Editing a minibinder against a Bacteroidota PglD N-terminal domain-containing protein

Target, possibly one domain of the full protein: MMKLYIVGAGNVGGYIAYHAEEMGEYKLCGFLDDDETKLGIEIYHLPVIGNVGYLLNTTKEVAVVIAIANSVVKKFIVNKLSQNKLIRFPAFIHPSVWIGKNVKVGDGAIIYPGVTINYEAFIGNFVTINMNSTIGHNCNLMDYSTLSPGVDCGGFTQLGEQSFLGIGSSTLQSVKIGQNTIVGGGAMVIDDIPDNVIAAGVPAKVIKYH

Starting minibinder: SIEPGEELDLAKLREYVEEELGLSPSRYEIYIFREGDTTYFFVVEYDEDGSSPLLVREFEVVNGRVVSIEVVEER

Computed backbone of the complex, before any changes:
Amino acid sequence: MMKLYIVGAGNVGGYIAYHAEEMGEYKLCGFLDDDETKLGIEIYHLPVIGNVGYLLNTTKEVAVVIAIANSVVKKFIVNKLSQNKLIRFPAFIHPSVWIGKNVKVGDGAIIYPGVTINYEAFIGNFVTINMNSTIGHNCNLMDYSTLSPGVDCGGFTQLGEQSFLGIGSSTLQSVKIGQNTIVGGGAMVIDDIPDNVIAAGVPAKVIKYH
Amino acid sequence: SIEPGEELDLAKLREYVEEELGLSPSRYEIYIFREGDTTYFFVVEYDEDGSSPLLVREFEVVNGRVVSIEVVEER
Repeated sequence: MMKLYIVGAGNVGGYIAYHAEEMGEYKLCGFLDDDETKLGIEIYHLPVIGNVGYLLNTTKEVAVVIAIANSVVKKFIVNKLSQNKLIRFPAFIHPSVWIGKNVKVGDGAIIYPGVTINYEAFIGNFVTINMNSTIGHNCNLMDYSTLSPGVDCGGFTQLGEQSFLGIGSSTLQSVKIGQNTIVGGGAMVIDDIPDNVIAAGVPAKVIKYH
Repeated sequence: SIEPGEELDLAKLREYVEEELGLSPSRYEIYIFREGDTTYFFVVEYDEDGSSPLLVREFEVVNGRVVSIEVVEER
């Protein structure tokens, strides 16, 4: 069995700690967290066993799940850990997820129970798709994007890198949502949304540029 | 406020976020990454209902002193 380490002892980390063995043959070793006050403390019945950088010097192949919701922090950590090619970032897809034909799922993806992904969708690296979200056919979810629970994407939706779809939001088919963009909870996206904005409402409108 | 050259640890960072930025504990998260003599602190700030991340403040700290501060907006 490949050893598995969990980076991040928050809610995503708890989900992985409880359910990782349902998603692959791993030996669950514990959490890595650089807060020194957590060292040796058990969280979700697993100890925090050391700093994240501990793995940079491994001489054996290991699996790591980046259980951090924030895409900026997640991307930073992945870039640091990727310096050691013995560190693998498998996807964690719950067995209840329905996956249509010709779907591709990238490294480091975390796909929660109740998600359905229709045919020919592309799920990028380090994408998180939370509970009960539906991904229409031919959707393209770019690297480090995040879908909150209950998100519905119409077919051919494109979601840009590091973008965030809030809880219960939805898209019509064939919309493009740009990179580094936040769609507020409950929003209905009916037209393309540019990069680097916050959009909200029904129908969704840009309410802030960054 | 925190400026380059000042000392910074986790306790001082929490104080800054809560007292100077005025954020309650439900409105932010702190992440830490240590690499040699460097510590990176990330403060993720959330919107009023705590559900959407708005921005990340990155503090690069070398031997206990701030060398850079960056604001990275997720949107």

All structures and binding outcomes here were computed, and none was measured.

The first mutant combined I32Y and F33L, and predicted binding was far weaker. On the binder's first strand, I32 had rested against target D34 and D35, and F33 against target V52, F76 and K80. The mutant could not be placed reliably, so its contacts were unknown and the starting design remained the baseline.

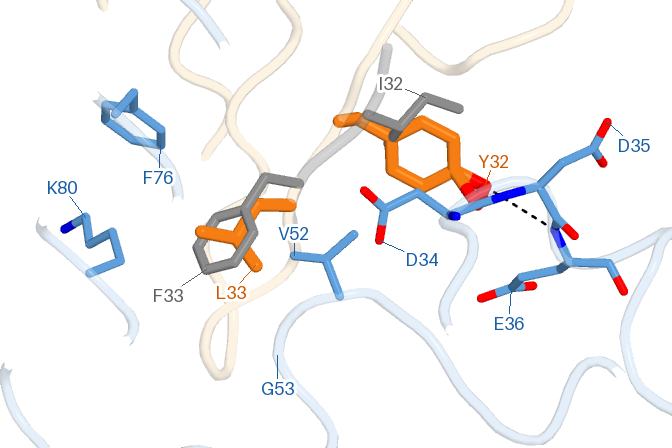
F33L and I32Y near target D34, D35, V52, F76 and K80, with old side chains gray, new ones orange and target residues blue. Dashes in these pictures mark polar contacts in a single prediction; the discussion ignores those that don't recur across predictions.

With the loop edits S52L and R75H, predicted affinity rose. Binder S52 had only grazed target F164, whereas leucine lay against target F164, I182 and G184, plausibly filling a hydrophobic patch. Binder R75 had held its positive charge near target K208; histidine hydrogen-bonded to target H210 instead, probably easing the repulsion. Either edit could have helped, and both entered the baseline.

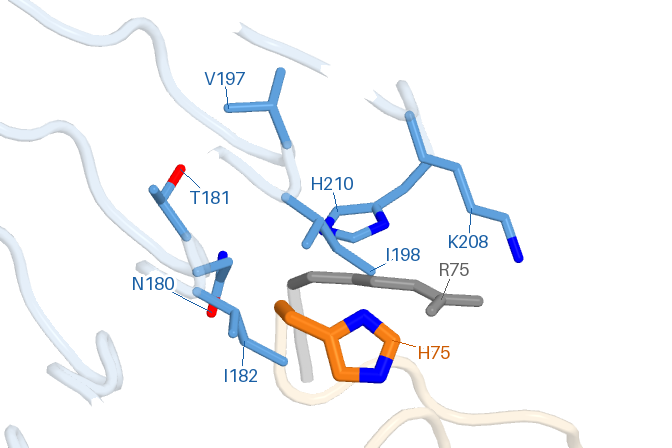
R75H near target I182, K208 and H210.

K12R and D37N left predicted binding essentially unchanged. Neither position, one in the binder's helix and one in a loop, touched the target consistently before or after. Some contacts shifted elsewhere, and the edits were not kept.

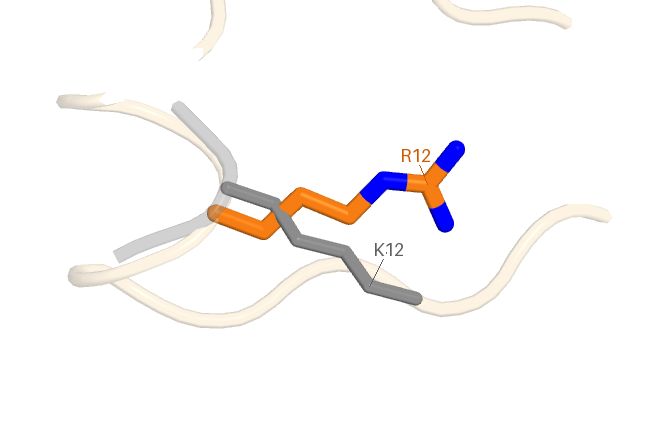
K12R, with no target residue close enough to draw.

Predicted affinity fell steeply with E35R, L52E, E74L and H75N. Reversing the charge at binder 35 removed a salt bridge to target K80, and glutamate at binder 52 lost target I182 while putting a charge beside target F164. Both were plausible costs. Binder L74 and N75 also changed partners, the former moving toward target H210 and the latter toward target N70 and S71.

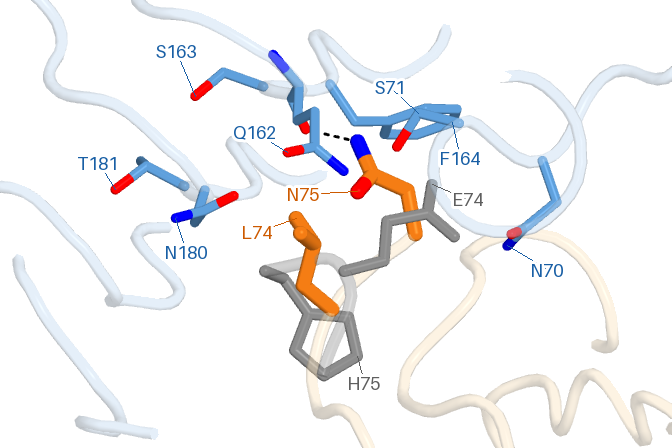
H75N and E74L near target N70, S71 and N180, with the old binder overlaid on the new pose.

F33L, Y40N, P53V and E74D also made predicted binding much weaker. Binder L33 kept target V52 and F76 but lost G53 and K80. Binder N40 still met target F76, though without an aromatic ring. Binder V53 lost the proline's contact with target F164, and binder D74 lacked the glutamate's hydrogen bond to target N70. The cost could not be divided among them.

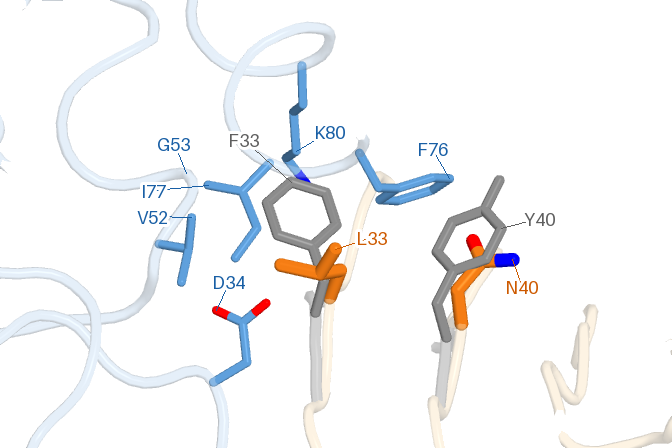
F33L and Y40N near target V52, F76 and K80.

The pair F42V and E74D brought a large fall in predicted affinity. Binder F42, on the second strand, had covered target V73 and F76, and valine was perhaps too short to do so. No trustworthy pose emerged to support that idea, and shortening binder E74 may also have mattered.

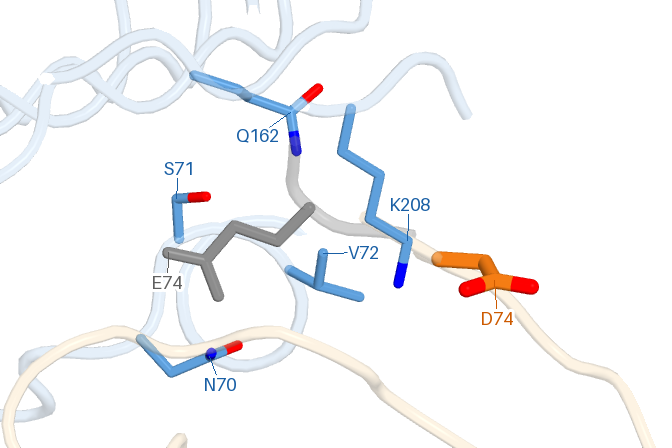
E74D near target N70 and V72, with the mutant overlaid on the earlier design's pose.

For E74W with H75N, predicted binding held about level. Binder N75 lost the histidine's bonds to target H210, while binder W74 left target N70 and V72 to spread across target N180, I182, I198 and H210. The large ring may have compensated for its neighbour's loss. The baseline stayed as it was.

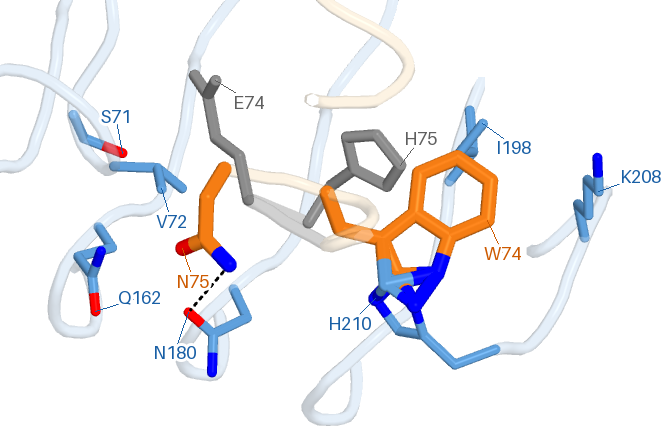
E74W and H75N near target N180, I198 and H210.

L10P and F33L gave weaker predicted binding. Binder L33 touched only target F76 and I77, and nearby binder E35 lost its salt bridge to target K80. This again suggested that leucine filled the site less well than phenylalanine. However, although binder L10 had merely brushed target D35, proline could have disturbed the helix there.

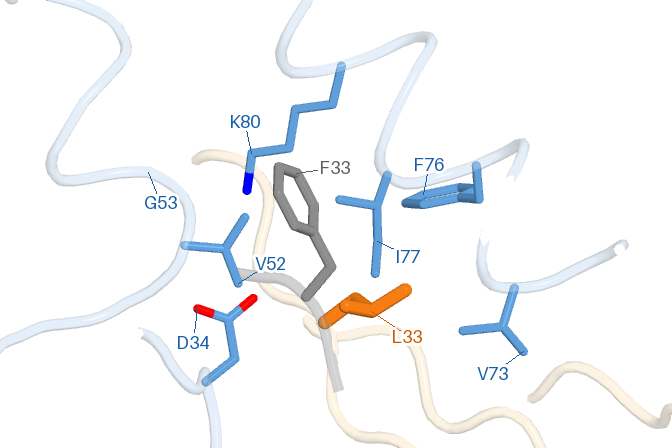
F33L near target V52, F76, I77 and K80.

Next came Y31M, F33T, V72Y and E73Y, and predicted affinity dropped sharply. Binder M31 still met target I68 and V73, and binder Y72 still met target V72. Binder Y73 even added hydrogen bonds, including one to target S71. But binder T33, despite bonding to target D34, kept only target F76 of the phenylalanine's partners, making lost nonpolar coverage a likely contributor.

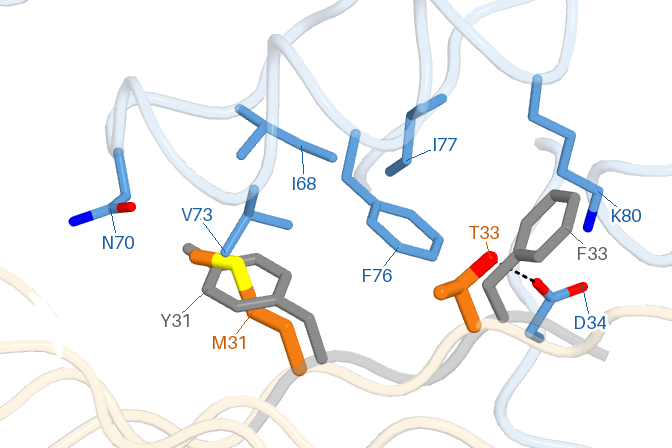
F33T and Y31M near target D34, I68, V73 and F76.

Predicted binding was far weaker with I32T, F33L, R34I and V56I. Binder T32 and I56 kept their predecessors' partners, but binder L33 again reached only target F76 and I77. Binder I34 retained a backbone bond to target D34 yet could not pair with target E36, and binder E35 parted from target K80. Losing both salt bridges probably added to the cost.

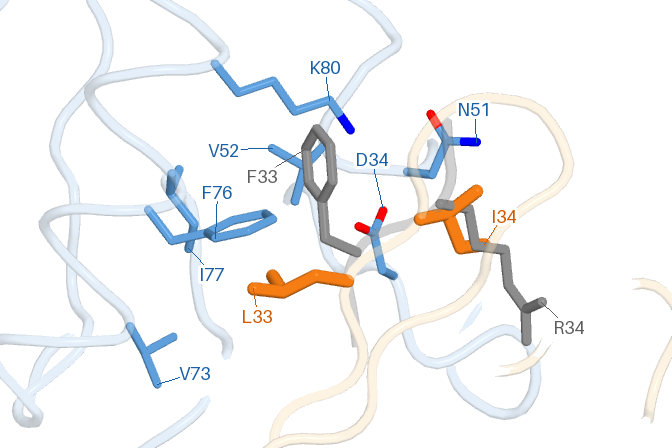
F33L and R34I near target D34, F76 and K80.

Y40F, S51E, V72L and Q in place of E73 (E73Q) made predicted binding stronger. Binder F40 stayed against target F76, and binder L72 against target V72. Binder E51 hydrogen-bonded to the backbone of target I167, where serine had only skimmed target F164. Binder Q73, previously a glutamate scarcely touching target H210, now met target V72 and bonded to target N180. Binder H75 also gained bonds to target N180 and K208. The new hydrogen bonds may explain the gain, though no edit was tested alone. All four joined the baseline.

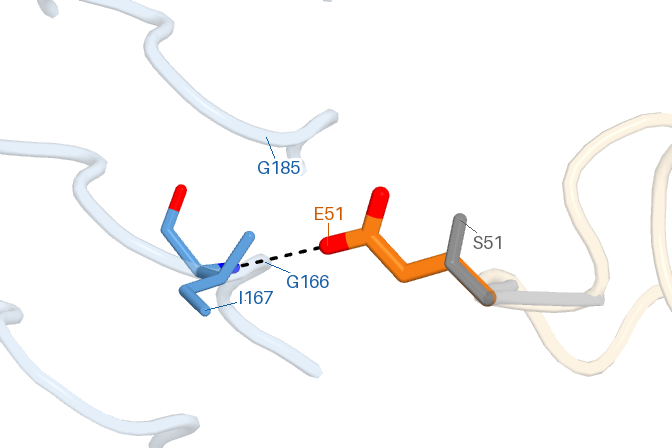
S51E near target G166, I167 and G185.

Under R34H, V56F, L72I and Q73I, predicted affinity fell a long way. Binder H34 preserved the bonds to target D34 but lost the salt bridge to target E36, as isoleucine had. Binder I72 hardly reached target V72, and binder I73 gave up the bond to target N180. Added contact between binder F56 and target V73 apparently did not make up for these losses.

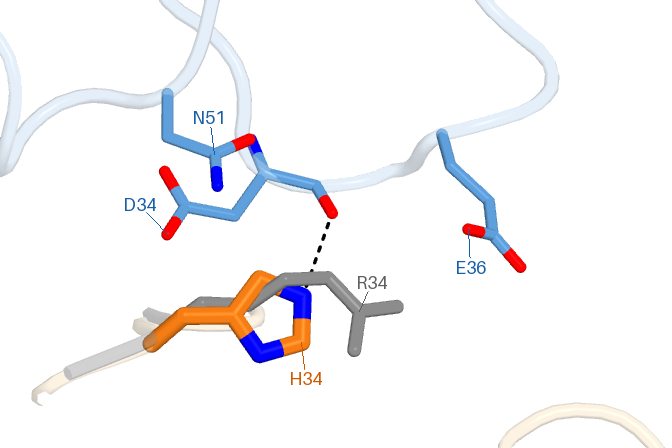
R34H near target D34, E36 and N51.

L52A, L54N, E58G and H75D weakened predicted binding. Binder A52 touched only target F164, consistent with that patch favoring a larger hydrophobic side chain. Binder D75 had no lasting contact where histidine had engaged target N180, I182, I198 and K208. Binder 54 and 58 lost only marginal contacts, although glycine could have loosened their strand.

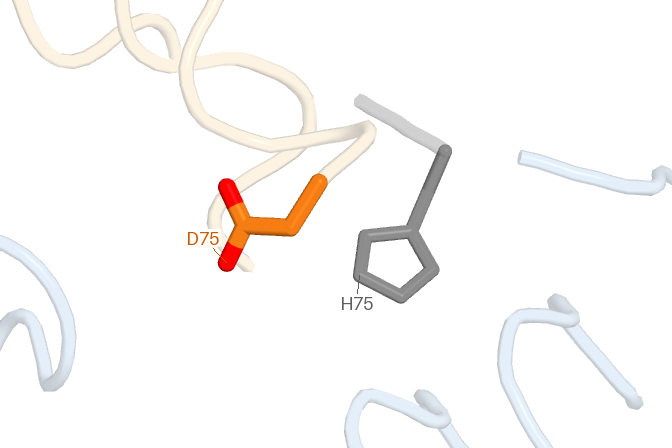
H75D, with the old binder overlaid on the new pose and no target residue close enough to draw.

With E51W and H75M, predicted affinity fell. Binder W51 lost the bond to target I167 and only grazed the surface. Binder M75 lay against target I182, V197 and I198 but made neither of the histidine's hydrogen bonds. Nonpolar bulk seemed a poor exchange for those polar contacts.

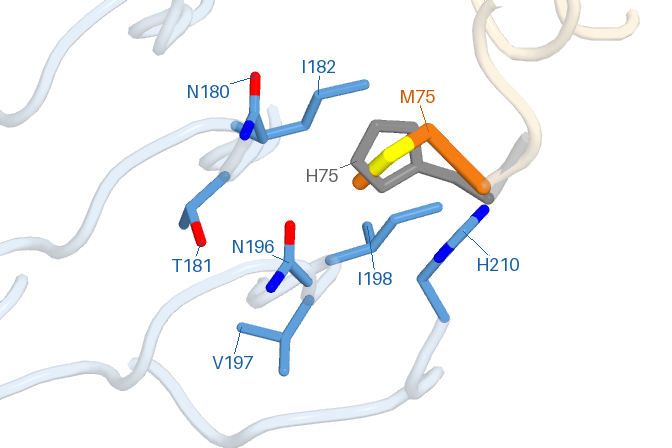
H75M near target I182, V197 and I198.

L10W, L72W, E74T and H75L gave weaker predicted binding. The tryptophans found no new partners, with binder W10 just brushing target D35 and binder W72 still on target V72. Binder T74 loosened the contact with target H210, and binder L75 had no stable contact at all, so detachment of the binder's tail was a plausible cause.

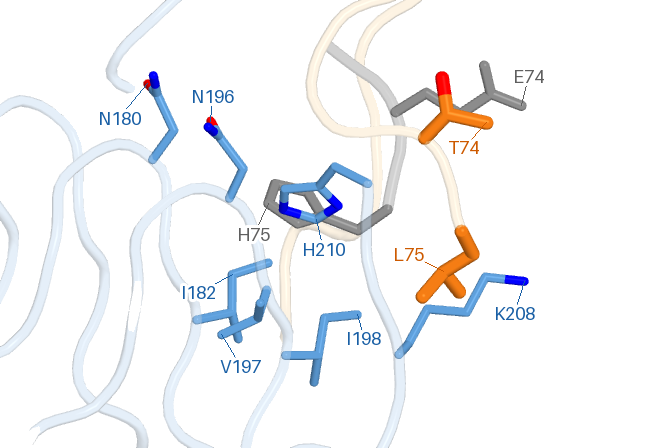
H75L and E74T near target N180, I182, K208 and H210.

The best design overall carried Y40F, S51E, S52L, V72L, E73Q and R75H. It had stronger predicted binding than the start and a confidently modelled interface.

Final sequence: SIEPGEELDLAKLREYVEEELGLSPSRYEIYIFREGDTTFFFVVEYDEDGELPLLVREFEVVNGRVVSIEVLQEH

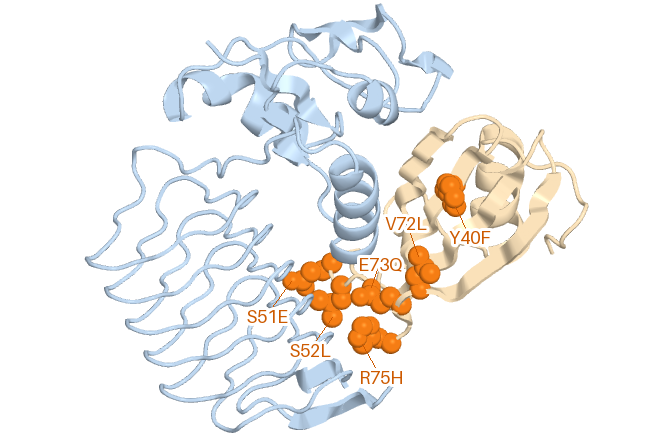
The final complex, with the target pale blue, the binder pale orange and side chains that differ from the start as orange spheres.

The predictions favored aromatic side chains at binder 33, 40 and 42 around target F76, with binder Y31 against target I68 and V73. Every mutant that shrank one of those three rings fared worse, though always alongside other edits. Beside this cluster, they favored binder R34 opposite target E36 and binder E35 opposite target K80.

At target F164 and I182, the predictions favored a sizeable hydrophobic residue, leucine, at binder 52, next to a glutamate at binder 51 that could bond to the target I167 backbone. In the tail, they favored binder L72 on target V72, with hydrogen-bonding Q73 and H75 near target N180. They argued against breaking either salt bridge, placing a small or charged residue at binder 52, or giving binder 75 a charged or purely nonpolar side chain.